Engineer: How does a small helical binder grip a surface where nonpolar side chains lie among amides and charges? It has to cover the greasy parts without leaving polar groups stranded. Our target is the DNA-binding transcriptional repressor MarR from Oceanospirillales.

The target sequence is: MENNLYFLLNTAQQTLFRQVDQQALQLVGVSAAQITALHHLQSMNGCMQADLGDALGLGKAATSGMVSRLEKNGLVKRLPSPTDGRGYKLMLTEDGEKAIVRSRPLLNQLNVILEDGFKESELVVIRRFMHTVVDKLTAE

The starting binder is: SPYDFDPNDEKSMRKALKALQKGLRKAKKAIIEEGSEEAAKRYIKLAQIMKSLLKAMRASGAEKLRKEALNFLINL

The two are predicted to dock like this:
């Protein structure tokens, strides 16, 4: 059980998000999940709401709730899609961009801690594993 | 620069660690209070220097100092 990759990943993710939530509230006033969504949206600005949900691994209801909280906080805008009348395009606001900037020190600090004690060759393998998990388990 | 260090001199690395601790606390405070992009950039630069210092501490066997630096980051 302790060496099973599912349980290792689950525990690591929960520990990581708990640590980030504590500091993210202080620095940015948002949750770790919201920071993750903002960073994905920065590379996907103007994407459909469904596309962000797919990138985050969230179902429709969870995605809608996440976006609603980000919009209420003034970090994201929903715009009607001109080509898909039932969907929304998502745009970062100026405050959303500022939140991303404010979160970068936290994420860089965490990454320094996580990488410490590993050789670069080991980190290459770890990064490949993480990408492989996403690639294998994401429907095309 | 107060952040320069000799990777073969533990006293030099401790001096750099103290400077980095002060600088990181100041930059974090500025991010919280001002929200400035300059404070965030300063924080990231100092964290990169801390990463280099941690690598030097590990390579030189300064493990007590390295654990002190890691504990600082965890509690920052």
């Amino acid at each position: 059980m302790e060496n099973n990759l599912y349980f290792l990943l689950n525990t690591a993710q929960q520990t990581l998000f708990r640590q980030v939530d504590q500091q993210a509230l202080q620095l940015v006033g948002v949750s770790a999940a919201q920071i993750t969504a903002l960073h994905h949206l920065q590379s996907m600005n103007g994407c459909m709401q469904a596309d962000l949900g797919d990138a985050l691994g969230l179902g429709k209801a969870a995605t809608s709730g996440m976006v609603s909280r980000l919009e209420k906080n003034g970090l994201v805008k929903r715009l009607p899609s001109p080509t898909d009348g039932r969907g929304y395009k998502l745009m970062l606001t100026e405050d959303g961009e500022k939140a991303i900037v404010r979160s970068r020190p936290l994420l860089n600090q965490l990454n320094v801690i996580l990488e410490d004690g590993f050789k670069e060759s080991e980190l290459v393998v770890i990064r490949r594993f993480m990408h492989t998990v996403v690639d294998k388990l994401t429907a095309e | 620069s107060p952040y320069d260090f000799d990777p073969n001199d533990e006293k030099s690395m401790r001096k750099a660690l103290k400077a980095l601790q002060k600088g990181l606390r100041k930059a974090k405070k500025a991010i919280i209070e001002e929200g400035s992009e300059e404070a965030a950039k300063r924080y990231i630069k100092l964290a990169q220097i801390m990463k280099s210092l941690l690598k030097a501490m590990r390579a030189s066997g300064a493990e007590k100092l390295r654990k002190e630096a890691l504990n600082f980051l965890i509690n920052l």

Analyst: All structures and outcomes here are computed, so any change in binding is a prediction and not a measurement. The starting binder has no reliably modelled position on the target.

Engineer: What does Leu73Glu do, in the binder's third helix?

Analyst: Predicted binding is weaker. The substitution trades a nonpolar side chain for an acid, but neither version docks convincingly, so no contact explains the loss.

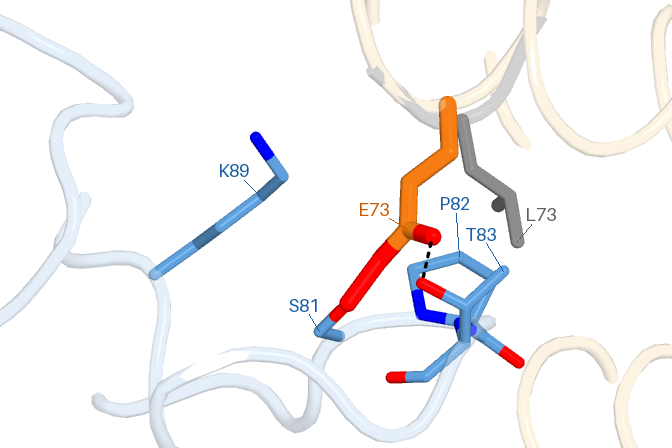
Leu73Glu near target Ser81, Pro82, Thr83 and Lys89, with the old binder overlaid on the new pose, the old side chain gray, the new one orange and target residues blue. The close-ups each come from a single predicted structure, whose polar contacts are dashed; the discussion ignores those that don't recur across predictions.

Engineer: And the opposite charge, Leu73Lys?

Analyst: It also underperforms the start in silico. The placement remains uncertain, though losses with both charges suggest that the sign is not the issue.

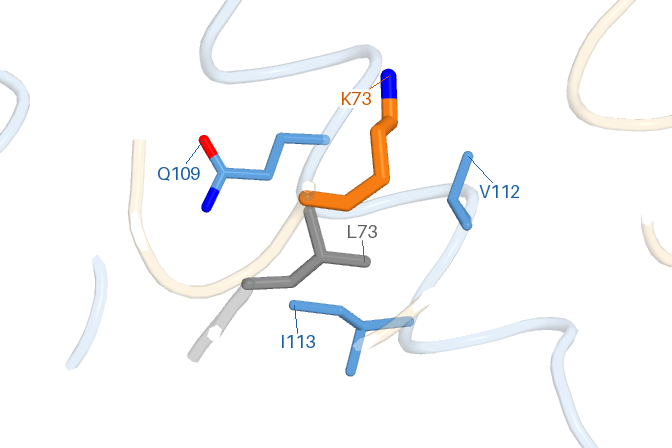
Leu73Lys with target Gln109, Val112 and Ile113.

Engineer: What about Ile44Val, in the second helix?

Analyst: Predicted binding is about the same. The side chain loses one carbon, and the binder still finds no definite position.

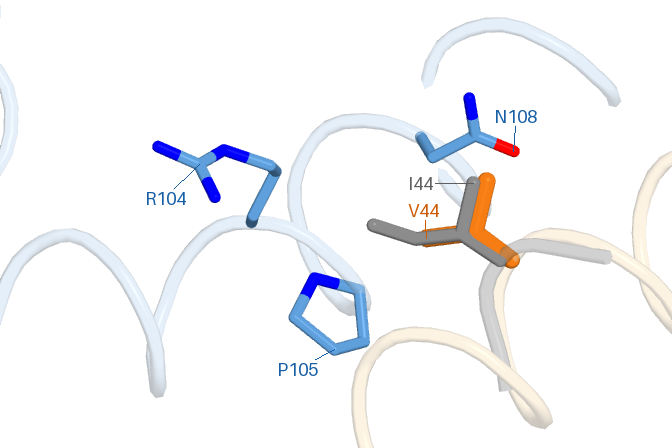
Ile44Val with target Arg104, Pro105 and Asn108.

Engineer: How does Glu34Ala/Ile74Tyr fare?

Analyst: The pair is predicted to be tolerated, without benefit. Removing an acid from the first helix and adding a ring to the third leaves the docking unresolved.

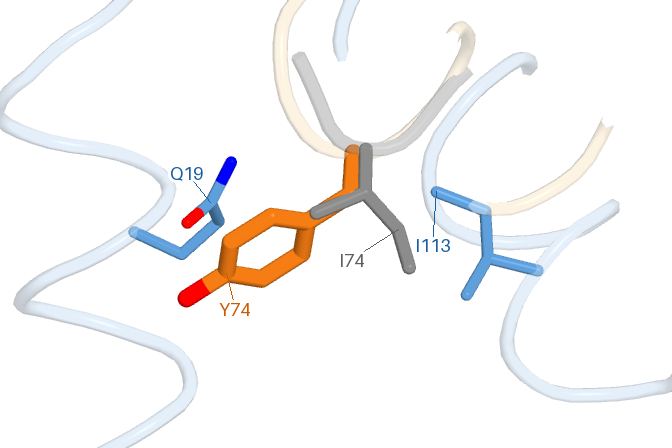
Ile74Tyr with target Gln19 and Ile113.

Engineer: What happens with Leu73Tyr?

Analyst: It performs much like the start in silico. An uncharged ring seems acceptable here, though without a dependable pose that says little about fit.

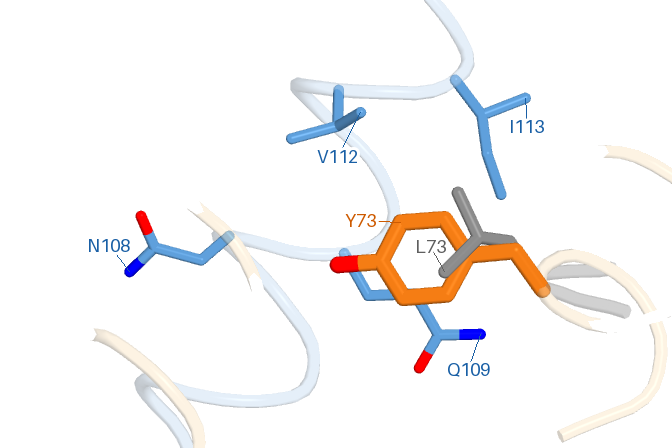
Leu73Tyr with target Asn108, Gln109, Val112 and Ile113.

Engineer: And Leu73Arg?

Analyst: This variant is expected to be a weaker binder. There are again no trustworthy contacts, but glutamate, lysine and arginine together suggest that position 73 dislikes charge.

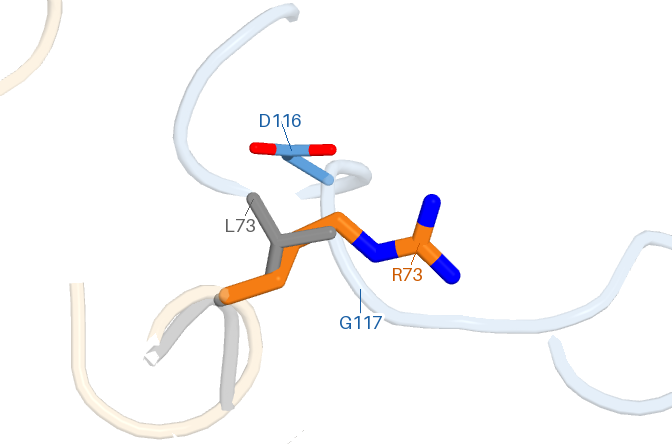
Leu73Arg near target Asp116 and Gly117, with the old binder overlaid on the new pose.

Engineer: What does Ile74His do next door?

Analyst: Predicted binding hardly moves. A polar ring replaces a branched hydrocarbon, and the binder's placement stays in doubt.

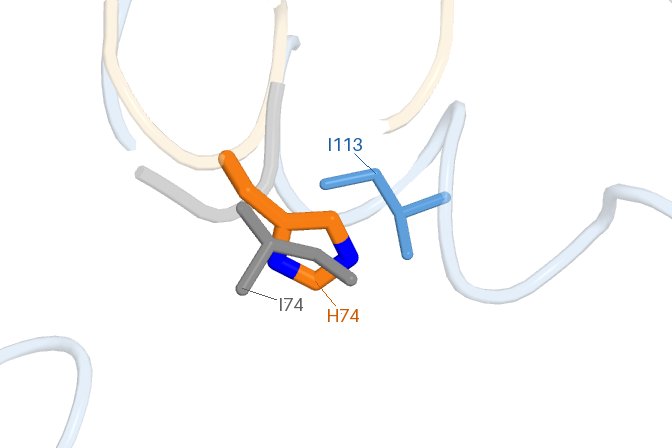
Ile74His with target Ile113.

Engineer: And Asn71Lys, on the same helix?

Analyst: It is predicted to be neutral. The added positive charge brings no settled pose, so the starting sequence remains the current lead.

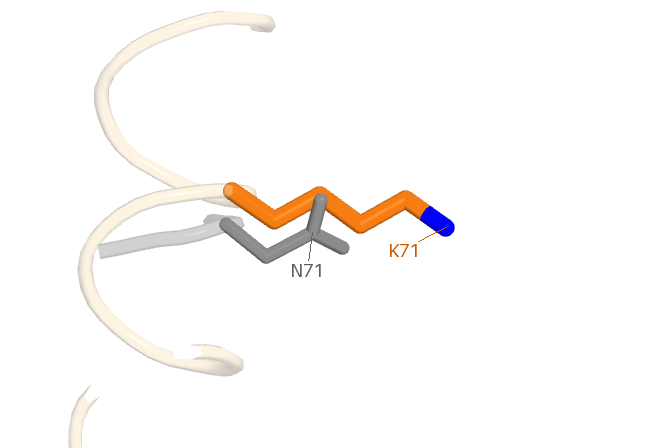
Asn71Lys, with no target residue near enough to draw.

Engineer: What about Ala47Leu, in the second helix?

Analyst: This is expected to be a much stronger binder, and it becomes the current lead. The binder now has a well-defined pose, with Leu47 resting against the target's Asn108 and Gln109. Both are polar at the tip but have carbon stems that a nonpolar group can cover. Leucine probably reaches a surface that alanine's methyl is too short to engage.

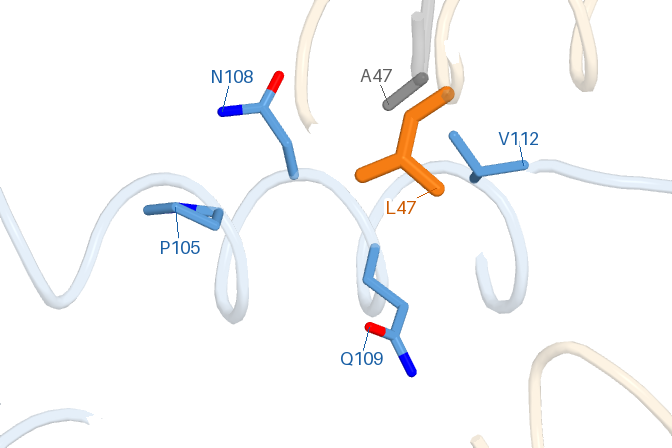
Ala47Leu with target Pro105, Asn108, Gln109 and Val112.

Engineer: On that background, what does Ala30Lys/Tyr43Met do?

Analyst: It outperforms the current lead in silico, so both substitutions carry forward alongside Leu47. Position 30, in the first helix, makes no consistent target contact before or after. Tyr43 lay against the target's Pro105 and hydrogen-bonded to Gln109; Met43 keeps only the proline contact. Meanwhile the binder's Ile31 gains contact with Arg102, Glu37 with Val101 and Ala40 with Pro105. Flexible methionine may let the helices settle closer, but neither substitution can be credited alone.

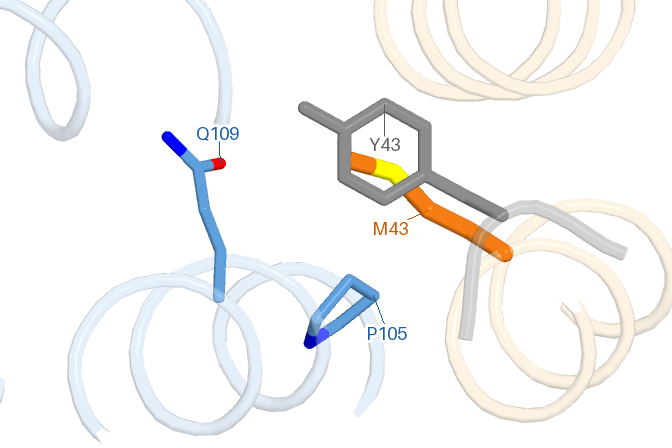
Tyr43Met with target Pro105 and Gln109.

Engineer: How does the charge reversal Lys55Glu fare?

Analyst: Predicted binding is essentially unchanged, and the current lead stays. Neither side chain engages the target steadily from this spot on the second helix, which may explain the indifference. A new backbone hydrogen bond between the binder's Ile31 and the target's Arg102 brings no evident gain.

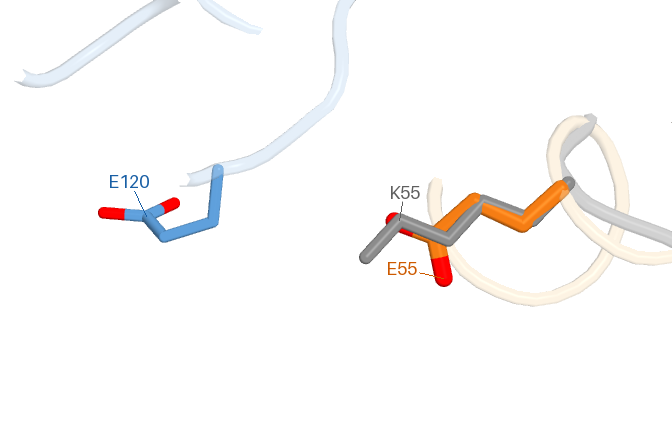
Lys55Glu with target Glu120.

Engineer: And Ala40Val/Ile74Leu?

Analyst: The pair is predicted to be tolerated, but no better, and is not kept. Val40 adds the target's Val101 to alanine's contact with Pro105. Leu74 does what isoleucine did, lying against Ile113 with a backbone hydrogen bond to Gln19. Elsewhere, the binder's Ile31 gains its backbone bond to Arg102, while Glu37 leaves Val101 and Ile44 leaves Asn108. The gains and losses may simply cancel.

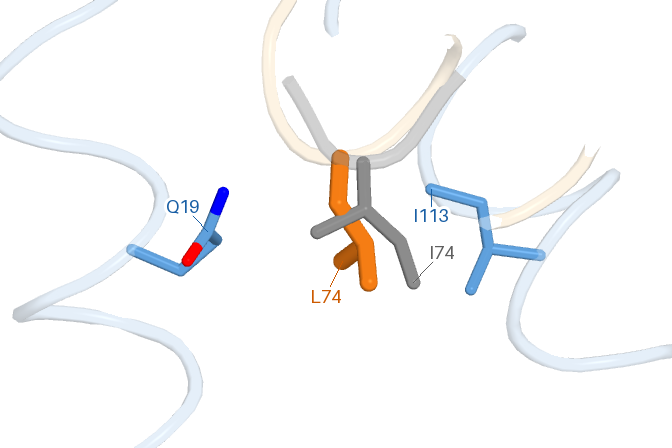
Ile74Leu with target Gln19 and Ile113.

Engineer: What does Leu47Lys/Leu54Val do?

Analyst: It is predicted to be severely damaging, and the defined pose disappears. In the current lead, Leu47 sits against the target's Pro105, Asn108 and Gln109, whereas Leu54 only grazes Val112 and Asp116. A charge in the middle of that packing is the likelier cause, though the shorter Val54 could contribute.

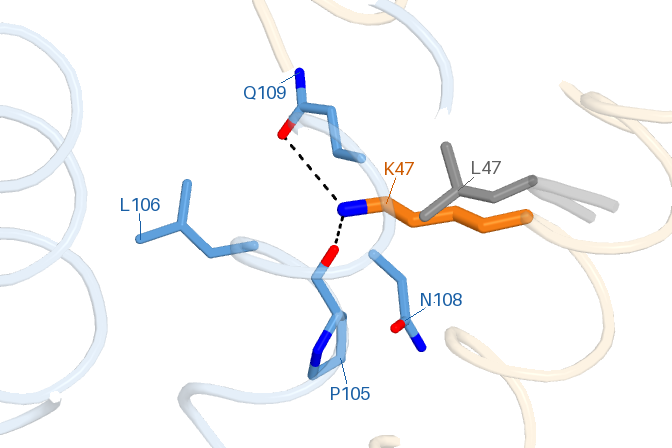
Leu47Lys with target Pro105, Leu106, Asn108 and Gln109.

Engineer: What about Ala40Asn/Gln48Arg, both in the second helix?

Analyst: This variant underperforms the current lead in silico. Asn40 stays against the target's Pro105 and adds a hydrogen bond to the backbone of Val101. However, Gln48's hydrogen bond to Asn108 goes, and Arg48 finds no lasting partner. The binder's Ile31, Glu37 and Ile44 also lose contact with Arg102, Val101 and Asn108, respectively. One new bond apparently cannot repay all that, and either substitution could be responsible.

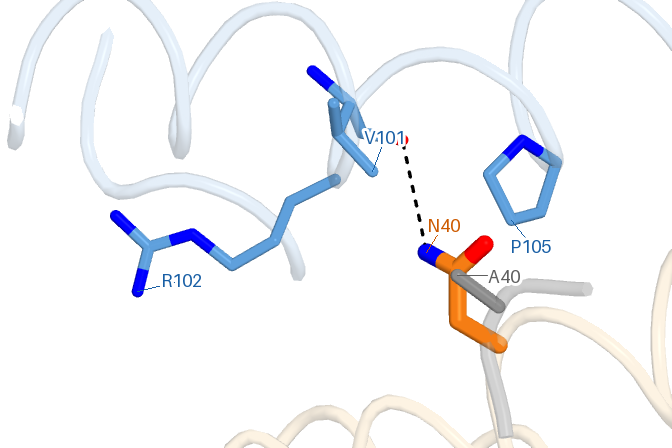
Ala40Asn with target Val101, Arg102 and Pro105.

Engineer: What does Leu73Tyr do in the current lead?

Analyst: Here predicted binding is far weaker. Leu73 packs against the target's Ile113 and makes a backbone hydrogen bond to Gln109. Tyrosine keeps both and also presses against Gln109 and Val112, so lost contacts do not explain the drop. Perhaps the ring is awkward in a seated interface, a cost that would not show in the starting binder, which had no clear fit to spoil.

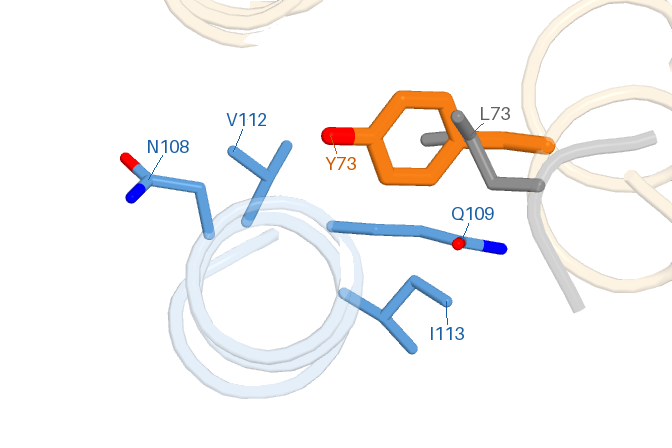
Leu73Tyr with target Asn108, Gln109, Val112 and Ile113.

Engineer: And Glu37Arg/Leu47Ala?

Analyst: That is expected to be a far weaker binder. Arg37 touches the target's Val101 just as glutamate did, but Ala47 merely brushes Asn108 and Val112, giving up leucine's packing against Pro105, Asn108 and Gln109. The binder's Lys28 also loses its hydrogen bond to Gln23, while Leu73 gains contact with Gln109. Given the effect of Ala47Leu alone, losing leucine is probably the main cause, although the charge reversal may matter too.

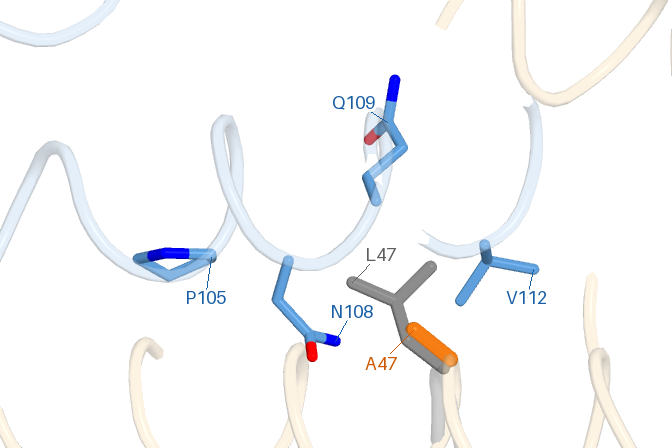
Leu47Ala with target Pro105, Asn108, Gln109 and Val112.

Engineer: How does Leu73Phe/Leu76Met fare?

Analyst: It underperforms badly in silico. Like tyrosine, Phe73 keeps the backbone bond and spreads across the target's Gln109, Val112 and Ile113. Met76, at the binder's tail, touches Gln109 as leucine did. The binder's Ala40 gains contact with Val101, but Ile74 loses Ile113. The resemblance to Leu73Tyr points to ring bulk more than the hydroxyl, though Met76 is not ruled out.

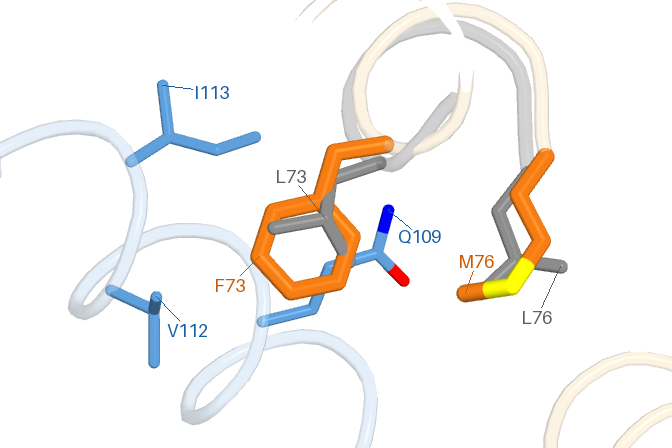
Leu73Phe/Leu76Met with target Gln109, Val112 and Ile113.

Engineer: Which design comes out best overall?

Analyst: Ala30Lys/Tyr43Met/Ala47Leu, which has a confidently modelled interface and is expected to be a much stronger binder than the start.

Its sequence is: SPYDFDPNDEKSMRKALKALQKGLRKAKKKIIEEGSEEAAKRMIKLLQIMKSLLKAMRASGAEKLRKEALNFLINL

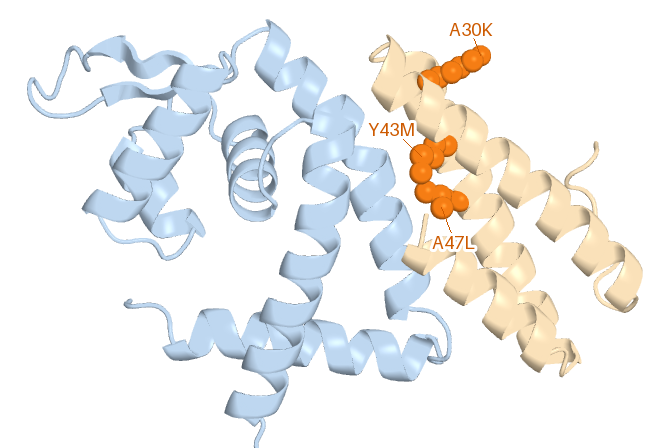
The final complex, with the target pale blue, the binder pale orange and the side chains that differ from the start as orange spheres.

Engineer: So what does this target want from a binder?

Analyst: The predictions favor nonpolar packing along the target helix from Val101 to Ile113. The clearest preference is leucine at binder position 47, against Pro105, Asn108 and Gln109. Ala40, Met43 and Ile44 join it around Pro105, while Leu73 and Ile74 cover Ile113. From the first helix, Ile31 and Ile32 rest on the target's Leu27.

Polar contacts border that core in the model. The binder's Gln48 hydrogen-bonds to Asn108, Lys28 to Gln23 and Gln26, and Arg58 to the backbone of Gly117. Lys51 forms a salt bridge with Glu115, and Arg66 with Asp116. None of these is tested on its own.

The predictions argue against a tiny or charged side chain at 47, against charge at 73 and, once the binder is seated, against an aromatic ring there. They favor side chains that fit the available space, since an extra contact or hydrogen bond does not by itself improve predicted binding.